Biochemist: The target is a PepSY domain-containing protein from Xanthomonadaceae, possibly a single domain of it: MHETTNFDSAAWKSQRGAKPLDNQRGAMVPALANLISEGMPRADVIGVLGEPDSSDAAKGVDVYELGVSDAGIDEEYYEVRYQDGRVASRRWSRR

The starting nanobody, numbered sequentially like the target rather than by an antibody scheme, is: EVQLVESGGGVVQPGGSLRLSCVASRISIRDHFMAWYRQTPGNQRDWLATISPEGTPRYADSVKGRFTVSRDNAKNTVYLQMNSLRPEDTALYYCRDLTLGYWGQGTLVTVSS

Predicted structure:
Amino acid sequence: MHETTNFDSAAWKSQRGAKPLDNQRGAMVPALANLISEGMPRADVIGVLGEPDSSDAAKGVDVYELGVSDAGIDEEYYEVRYQDGRVASRRWSRR
Amino acid sequence: EVQLVESGGGVVQPGGSLRLSCVASRISIRDHFMAWYRQTPGNQRDWLATISPEGTPRYADSVKGRFTVSRDNAKNTVYLQMNSLRPEDTALYYCRDLTLGYWGQGTLVTVSS
């Protein structure tokens, strides 16, 4: 279980490209619950979260890598789906 | 202790105007994304507007054309000018620092005759 922490944009952005075992974004995801809201333009989300680790423009999805889960096996991702350039949904997923 | 303090809420008739202020202490908002949200009882907080560090505003469709967000970095303050108010605008209004995730405590706006 990752310990919950407050969101800090600079700390979040500094994790881009971090190795999965070193990535500390997962602890900040609970703090995103009302920060990345439906209707927000993608430009504002990128201003806050930075460039995504990957994007699927055809599906309108940006993916932020969160590192490895509490179990130390699966990588986790924070996905932001856009419709018409605005946040439509967010998803904390595991693979 | 970091604080965001909203003020300027009150009771106003439909069609009226209010200007909300959000003053930050113990942090500078100069380089931060700032936003306004509102909440009615039993519901999640709804995003209304964002203003970038450079002053670029963006709005939810429900308030576009009626609300204006602005900032005065020298006063460490964000504003929400609310015009053409409707009864459905009645809510608790919150300022938020999106860069650091802090919430204000809220200011109540009631639109009623």

Structural biologist: All the structures and binding outcomes here come from computed models of the complex, not from measurement.

Biochemist: What does G101H do, in the binder's CDR3?

Structural biologist: It is expected to reduce affinity. Gly101 only grazes the target's Phe7 and Leu35. Histidine lies against Phe7 and Ala31 and hydrogen-bonds to the Ala31 backbone, while the binder's Tyr37 gains a hydrogen bond to the target's Ser37. These added contacts don't explain the result; perhaps the loop needs glycine's flexibility. The starting design remains the parent.

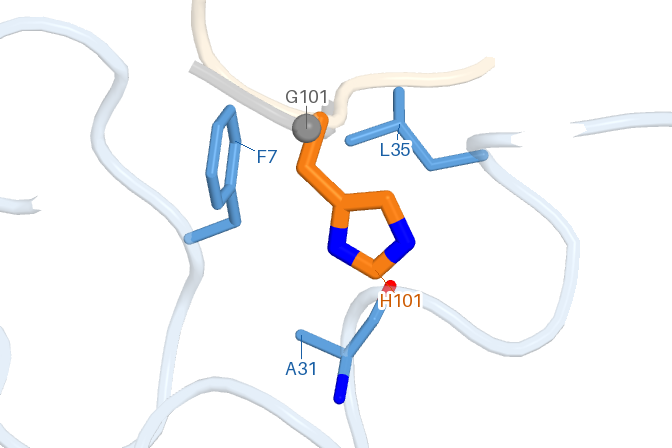
G101H beside target Phe7, Ala31 and Leu35, with the old side chain in gray, the new one in orange and target residues in blue. Throughout, dashed lines are the polar contacts of just the one model drawn; the text follows the consensus of the predictions, so the two can differ.

Biochemist: And L100E, one position earlier?

Structural biologist: That mutant ranks far worse. Leu100 rests against the target's Asp8, but with glutamate the model cannot place the binder reliably. Repulsion between neighboring carboxylates is a likely cause.

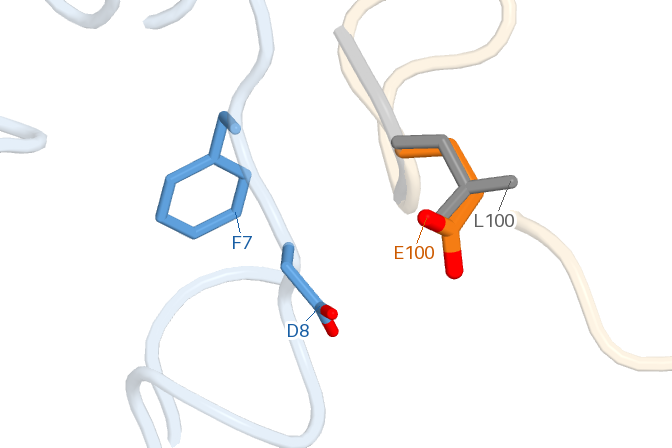
L100E with target Phe7 and Asp8.

Biochemist: What about F33P in CDR1?

Structural biologist: It is expected to reduce affinity sharply. Phe33 covers Gly47 and Val48 on a target helix, and the proline mutant has no dependable binding pose. Proline offers much less surface and restricts the backbone, and either could be responsible.

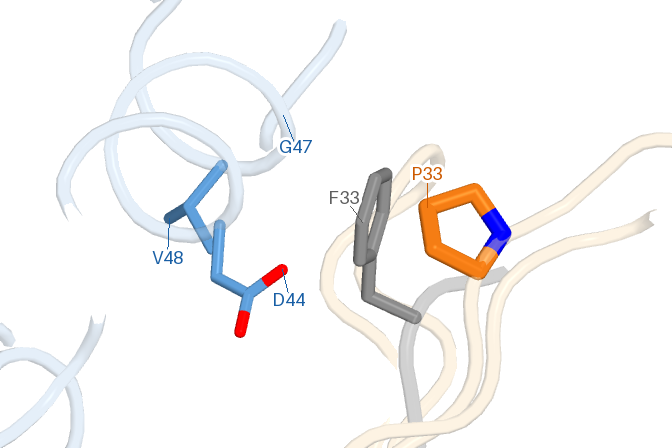
F33P with target Asp44, Gly47 and Val48.

Biochemist: How does L100R fare?

Structural biologist: It is expected to enhance affinity. Arginine keeps leucine's contact with the target's Asp8 and adds a salt bridge to it. Taken with the glutamate result, this suggests that the acidic loop residue favors a positive partner. This mutant becomes the parent.

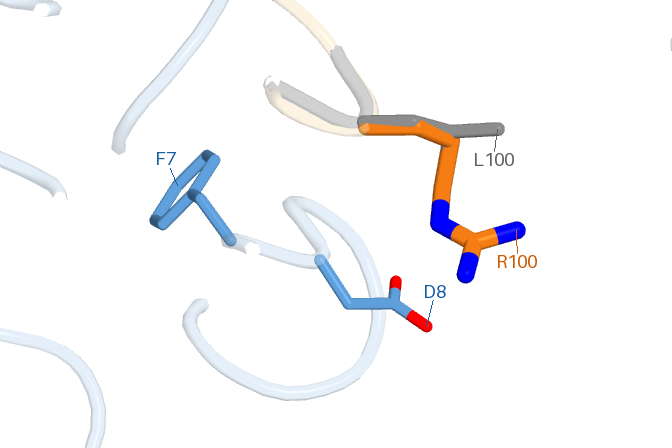
L100R with target Phe7 and Asp8.

Biochemist: What happens with Y59Q in CDR2?

Structural biologist: The ranking is essentially unchanged. Tyr59 makes a backbone hydrogen bond to Arg86 on a target strand, whereas glutamine hardly reaches that residue. The binder's Lys64 also no longer sits close to Arg86, which removes a pairing of like charges. The effects may cancel, or both may be minor. Tyr59 stays.

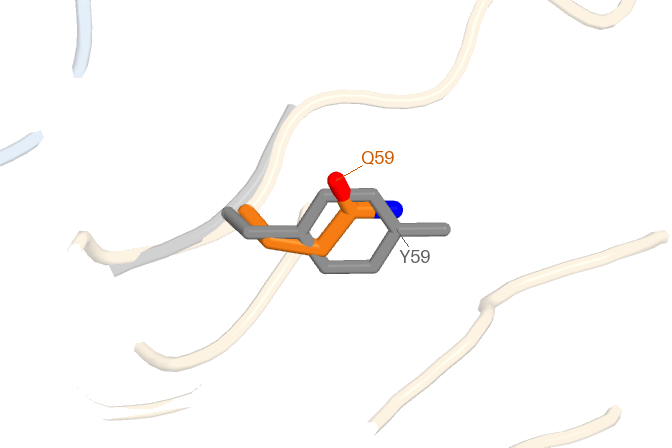
Y59Q, with no target residue near enough to be drawn.

Biochemist: And its neighbor, with R58H?

Structural biologist: This one ranks better. Arg58 lies against the target's Pro41 and Asp44, forming a salt bridge with the latter. Histidine touches both residues too, but makes a hydrogen bond to Asp44 instead. A salt bridge is thus not automatically the better option; the compact ring may fit here with less loss of side-chain freedom. His58 joins Arg100 in the parent.

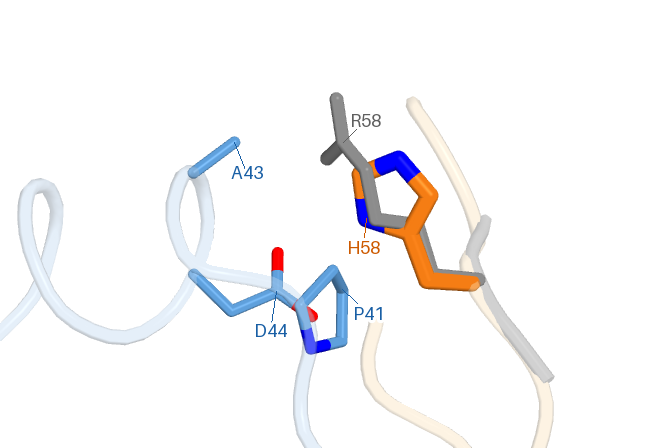
R58H with target Pro41, Ala43 and Asp44.

Biochemist: Back in CDR3, what does L98K do?

Structural biologist: A large reduction in affinity is expected. Leu98 nestles against the target's Leu35 and Val48, and with lysine no convincing pose emerges. Burying a charge against those hydrophobic side chains is probably costly.

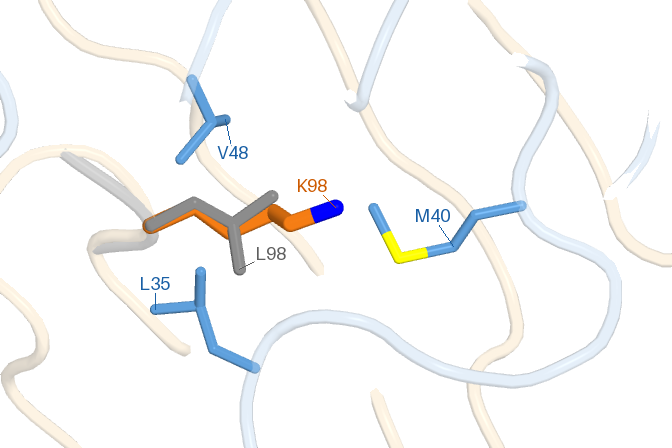
L98K, with the mutant laid onto the parent's pose, beside target Leu35, Met40 and Val48.

Biochemist: What about L98Y?

Structural biologist: It also ranks far worse. The model again finds no trustworthy arrangement to replace leucine's fit against the target's Leu35 and Val48. Tyrosine is uncharged, so its bulk or hydroxyl group may be the difficulty in this parent.

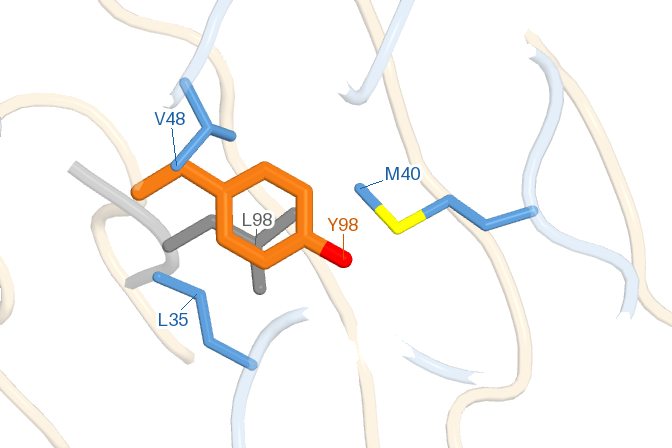
L98Y with target Leu35, Met40 and Val48.

Biochemist: How does Y59D compare with the parent?

Structural biologist: They rank about equally. Aspartate retains the backbone hydrogen bond to the target's Arg86, and the binder's Lys64 is again clear of that arginine. The new negative charge forms no salt bridge with it. Since tyrosine, glutamine and aspartate perform alike, this side chain seems to matter little, and the parent keeps Tyr59.

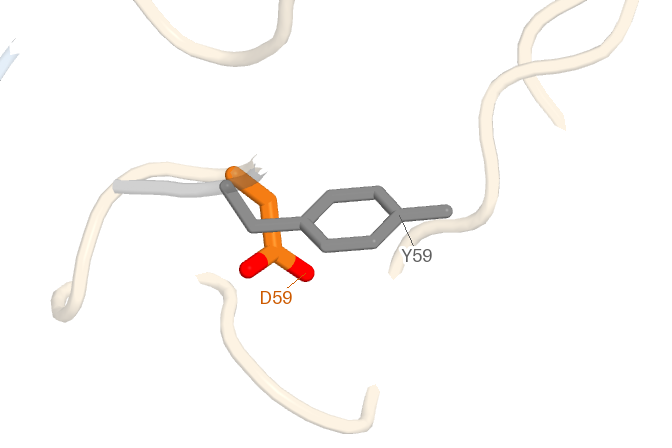
Y59D, with no target residue within drawing range.

Biochemist: What is the outcome of R96Y in CDR3?

Structural biologist: The mutant ranks much worse. Arg96 contacts the target's Asn34 and Leu35 and hydrogen-bonds to the Asn34 backbone. Tyrosine retains only the Leu35 contact. The lost bond or an awkward fit of the rigid ring could be to blame, and this substitution alone cannot separate them.

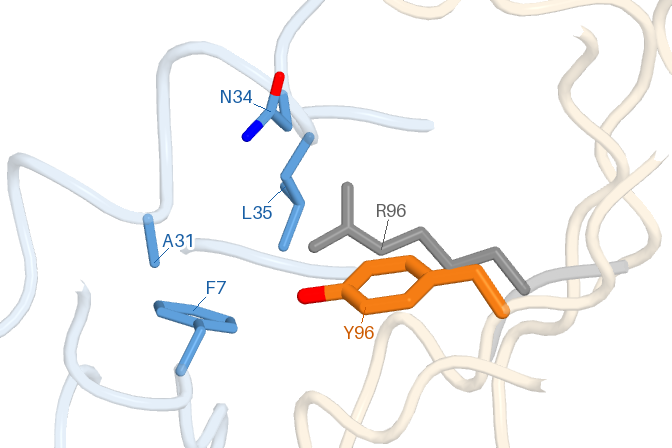
R96Y with target Phe7, Ala31, Asn34 and Leu35.

Biochemist: And F33T?

Structural biologist: That is expected to reduce affinity. Threonine still touches the target's Val48 but loses phenylalanine's contact with Gly47. Glycine leaves the helix backbone exposed, and a small side chain probably cannot cover it as a ring does.

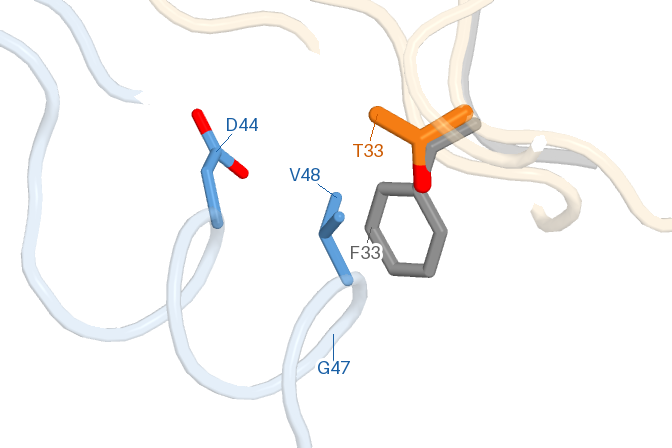
F33T with target Asp44, Gly47 and Val48.

Biochemist: What comes of L98V?

Structural biologist: It ranks far worse than the parent. The binder adopts a different pose, in which valine meets the target's Asp44 rather than Leu35 and Val48. Valine is hydrophobic but shorter and branched nearer the backbone, so leucine's reach and shape appear to matter as well.

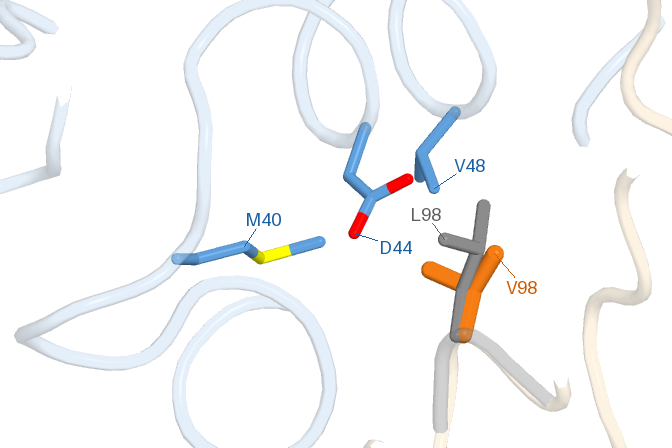
L98V, with the parent laid onto the mutant's pose, beside target Met40, Asp44 and Val48.

Biochemist: How about F33I?

Structural biologist: Affinity is expected to be reduced. Isoleucine touches the target's Gly47 and Val48 just as phenylalanine does, so the contacts alone don't account for it. A flat aromatic face may lie along this helix more snugly than a branched chain.

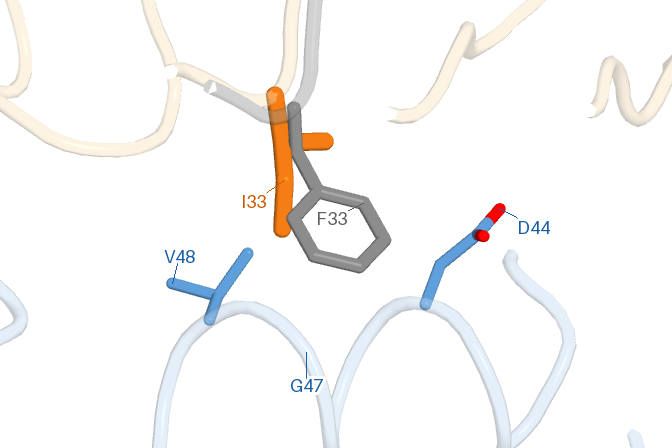
F33I with target Asp44, Gly47 and Val48.

Biochemist: What does R96L do?

Structural biologist: It is expected to enhance affinity. Leucine gives up arginine's hydrogen bond to the target's Asn34 and only brushes Asn34 and Leu35. Meanwhile, the binder's Tyr37 comes to rest against the target's Ser37, and the binder's Trp47 loses contact with it. The contacts offer no clear reason for the gain, but the Asn34 bond looks dispensable, which points to bulk as tyrosine's problem. A smaller, neutral residue may let the surfaces settle together. Leu96 is carried forward with His58 and Arg100.

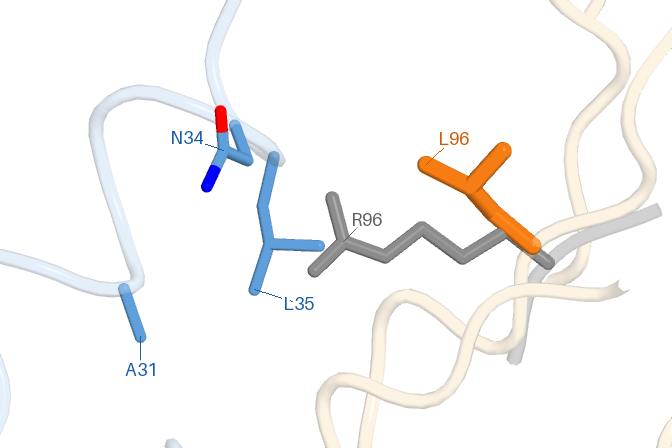
R96L with target Ala31, Asn34 and Leu35.

Biochemist: What about L98Y on this parent?

Structural biologist: It ranks worse. This time there is a pose: tyrosine keeps leucine's contacts with the target's Leu35 and Val48, reaches Met40 and hydrogen-bonds to the Leu35 backbone. The binder's Leu96 and Trp103 also gain contact with Leu35. However, its Thr50 loses a hydrogen bond to the target's Asp44, and its Arg100 loses a backbone hydrogen bond to Asn6. Leu96 may leave more room for the ring than arginine does, yet Leu98 is still preferred.

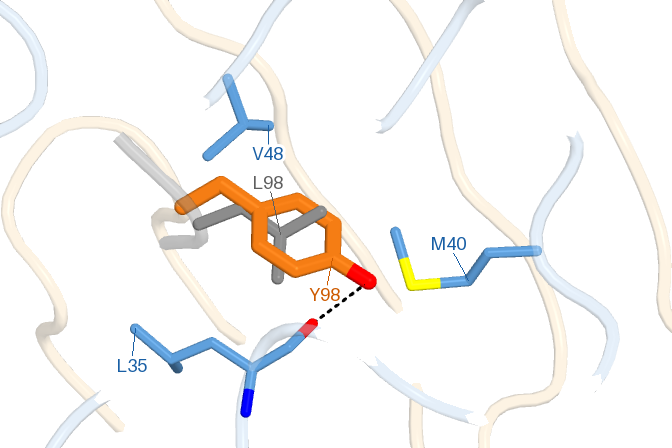
L98Y in the Leu96 parent, with target Leu35, Met40 and Val48.

Biochemist: How does R100K fare?

Structural biologist: No real change in affinity is expected. Lysine preserves the contact and salt bridge with the target's Asp8, along with the backbone hydrogen bond to Asn6. Positive charge on a long side chain seems to be what counts. Arg100 is retained.

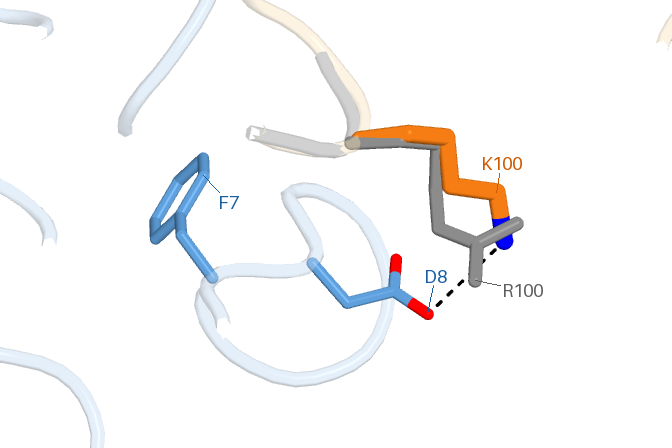
R100K with target Phe7 and Asp8.

Biochemist: And F33Y?

Structural biologist: It ranks level with the parent. Tyrosine covers the target's Gly47 and Val48 as phenylalanine does, and its hydroxyl finds no new partner. With proline, threonine and isoleucine all ranking worse, the aromatic ring looks like the useful feature. Phe33 stays.

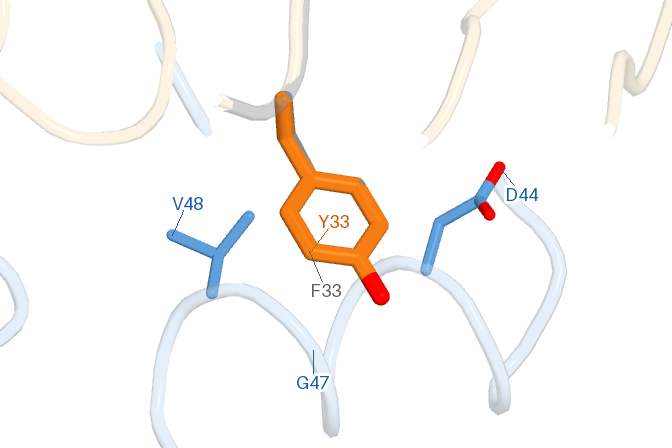
F33Y with target Asp44, Gly47 and Val48.

Biochemist: What does T99S do in CDR3?

Structural biologist: It ranks about the same. Serine loses threonine's packing against the target's Ser9 but keeps the hydrogen bond between their backbones. Elsewhere, the binder's Leu96 and Trp103 gain contact with the target's Leu35, while its Thr50 loses the hydrogen bond to Asp44. Threonine's methyl group appears to add little, and the parent is unchanged.

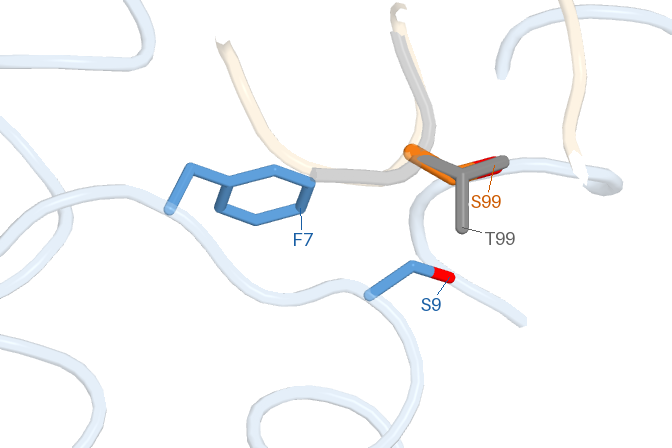
T99S with target Phe7 and Ser9.

Biochemist: Which design comes out best overall?

Structural biologist: The one combining R58H, R96L and L100R. It ranks far better than the starting nanobody, and its interface is predicted with confidence. Its sequence is: EVQLVESGGGVVQPGGSLRLSCVASRISIRDHFMAWYRQTPGNQRDWLATISPEGTPHYADSVKGRFTVSRDNAKNTVYLQMNSLRPEDTALYYCLDLTRGYWGQGTLVTVSS

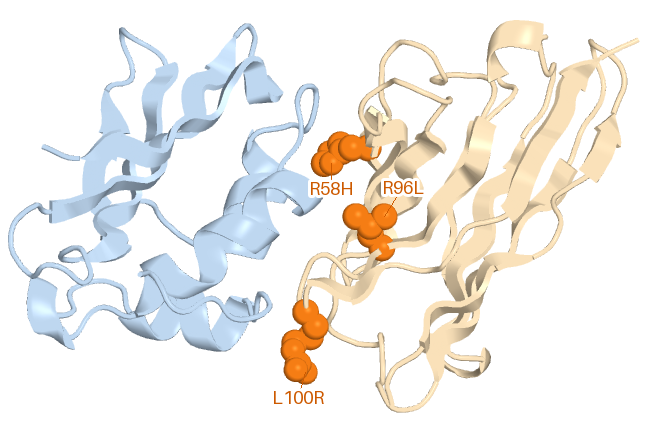
The whole final complex, with the target in pale blue, the binder in pale orange and the side chains that differ from the start as orange spheres.

Biochemist: So what does this target want from a binder?

Structural biologist: The predictions favor well-fitted hydrophobic side chains supported by polar partners for the target's aspartates. Binder position 98 prefers leucine against the target's Leu35 and Val48, and position 33 needs phenylalanine or tyrosine over Gly47 and Val48. Arginine or lysine at 100 pairs with Asp8, while histidine at 58 suits Pro41 and Asp44. At 96, leucine is favored over arginine despite touching less.

The modeled interface also rests on binder residues that are never varied: Trp47 against the target's Gly39, Met40 and Pro41, Tyr37 bonding to Leu35 and Ser37, Thr50 bonding to Asp44, Asp61 pairing with Arg86, and Trp103 against Asn34. Binder positions 59 and 99 form hydrogen bonds through their backbones and tolerate the substitutions tried.

The predictions argue against a negative charge at 100, a charged, shorter or bulkier residue at 98, a nonaromatic residue at 33, tyrosine at 96 and histidine in place of Gly101. Throughout, they favor matching shape and charge over simply adding contacts.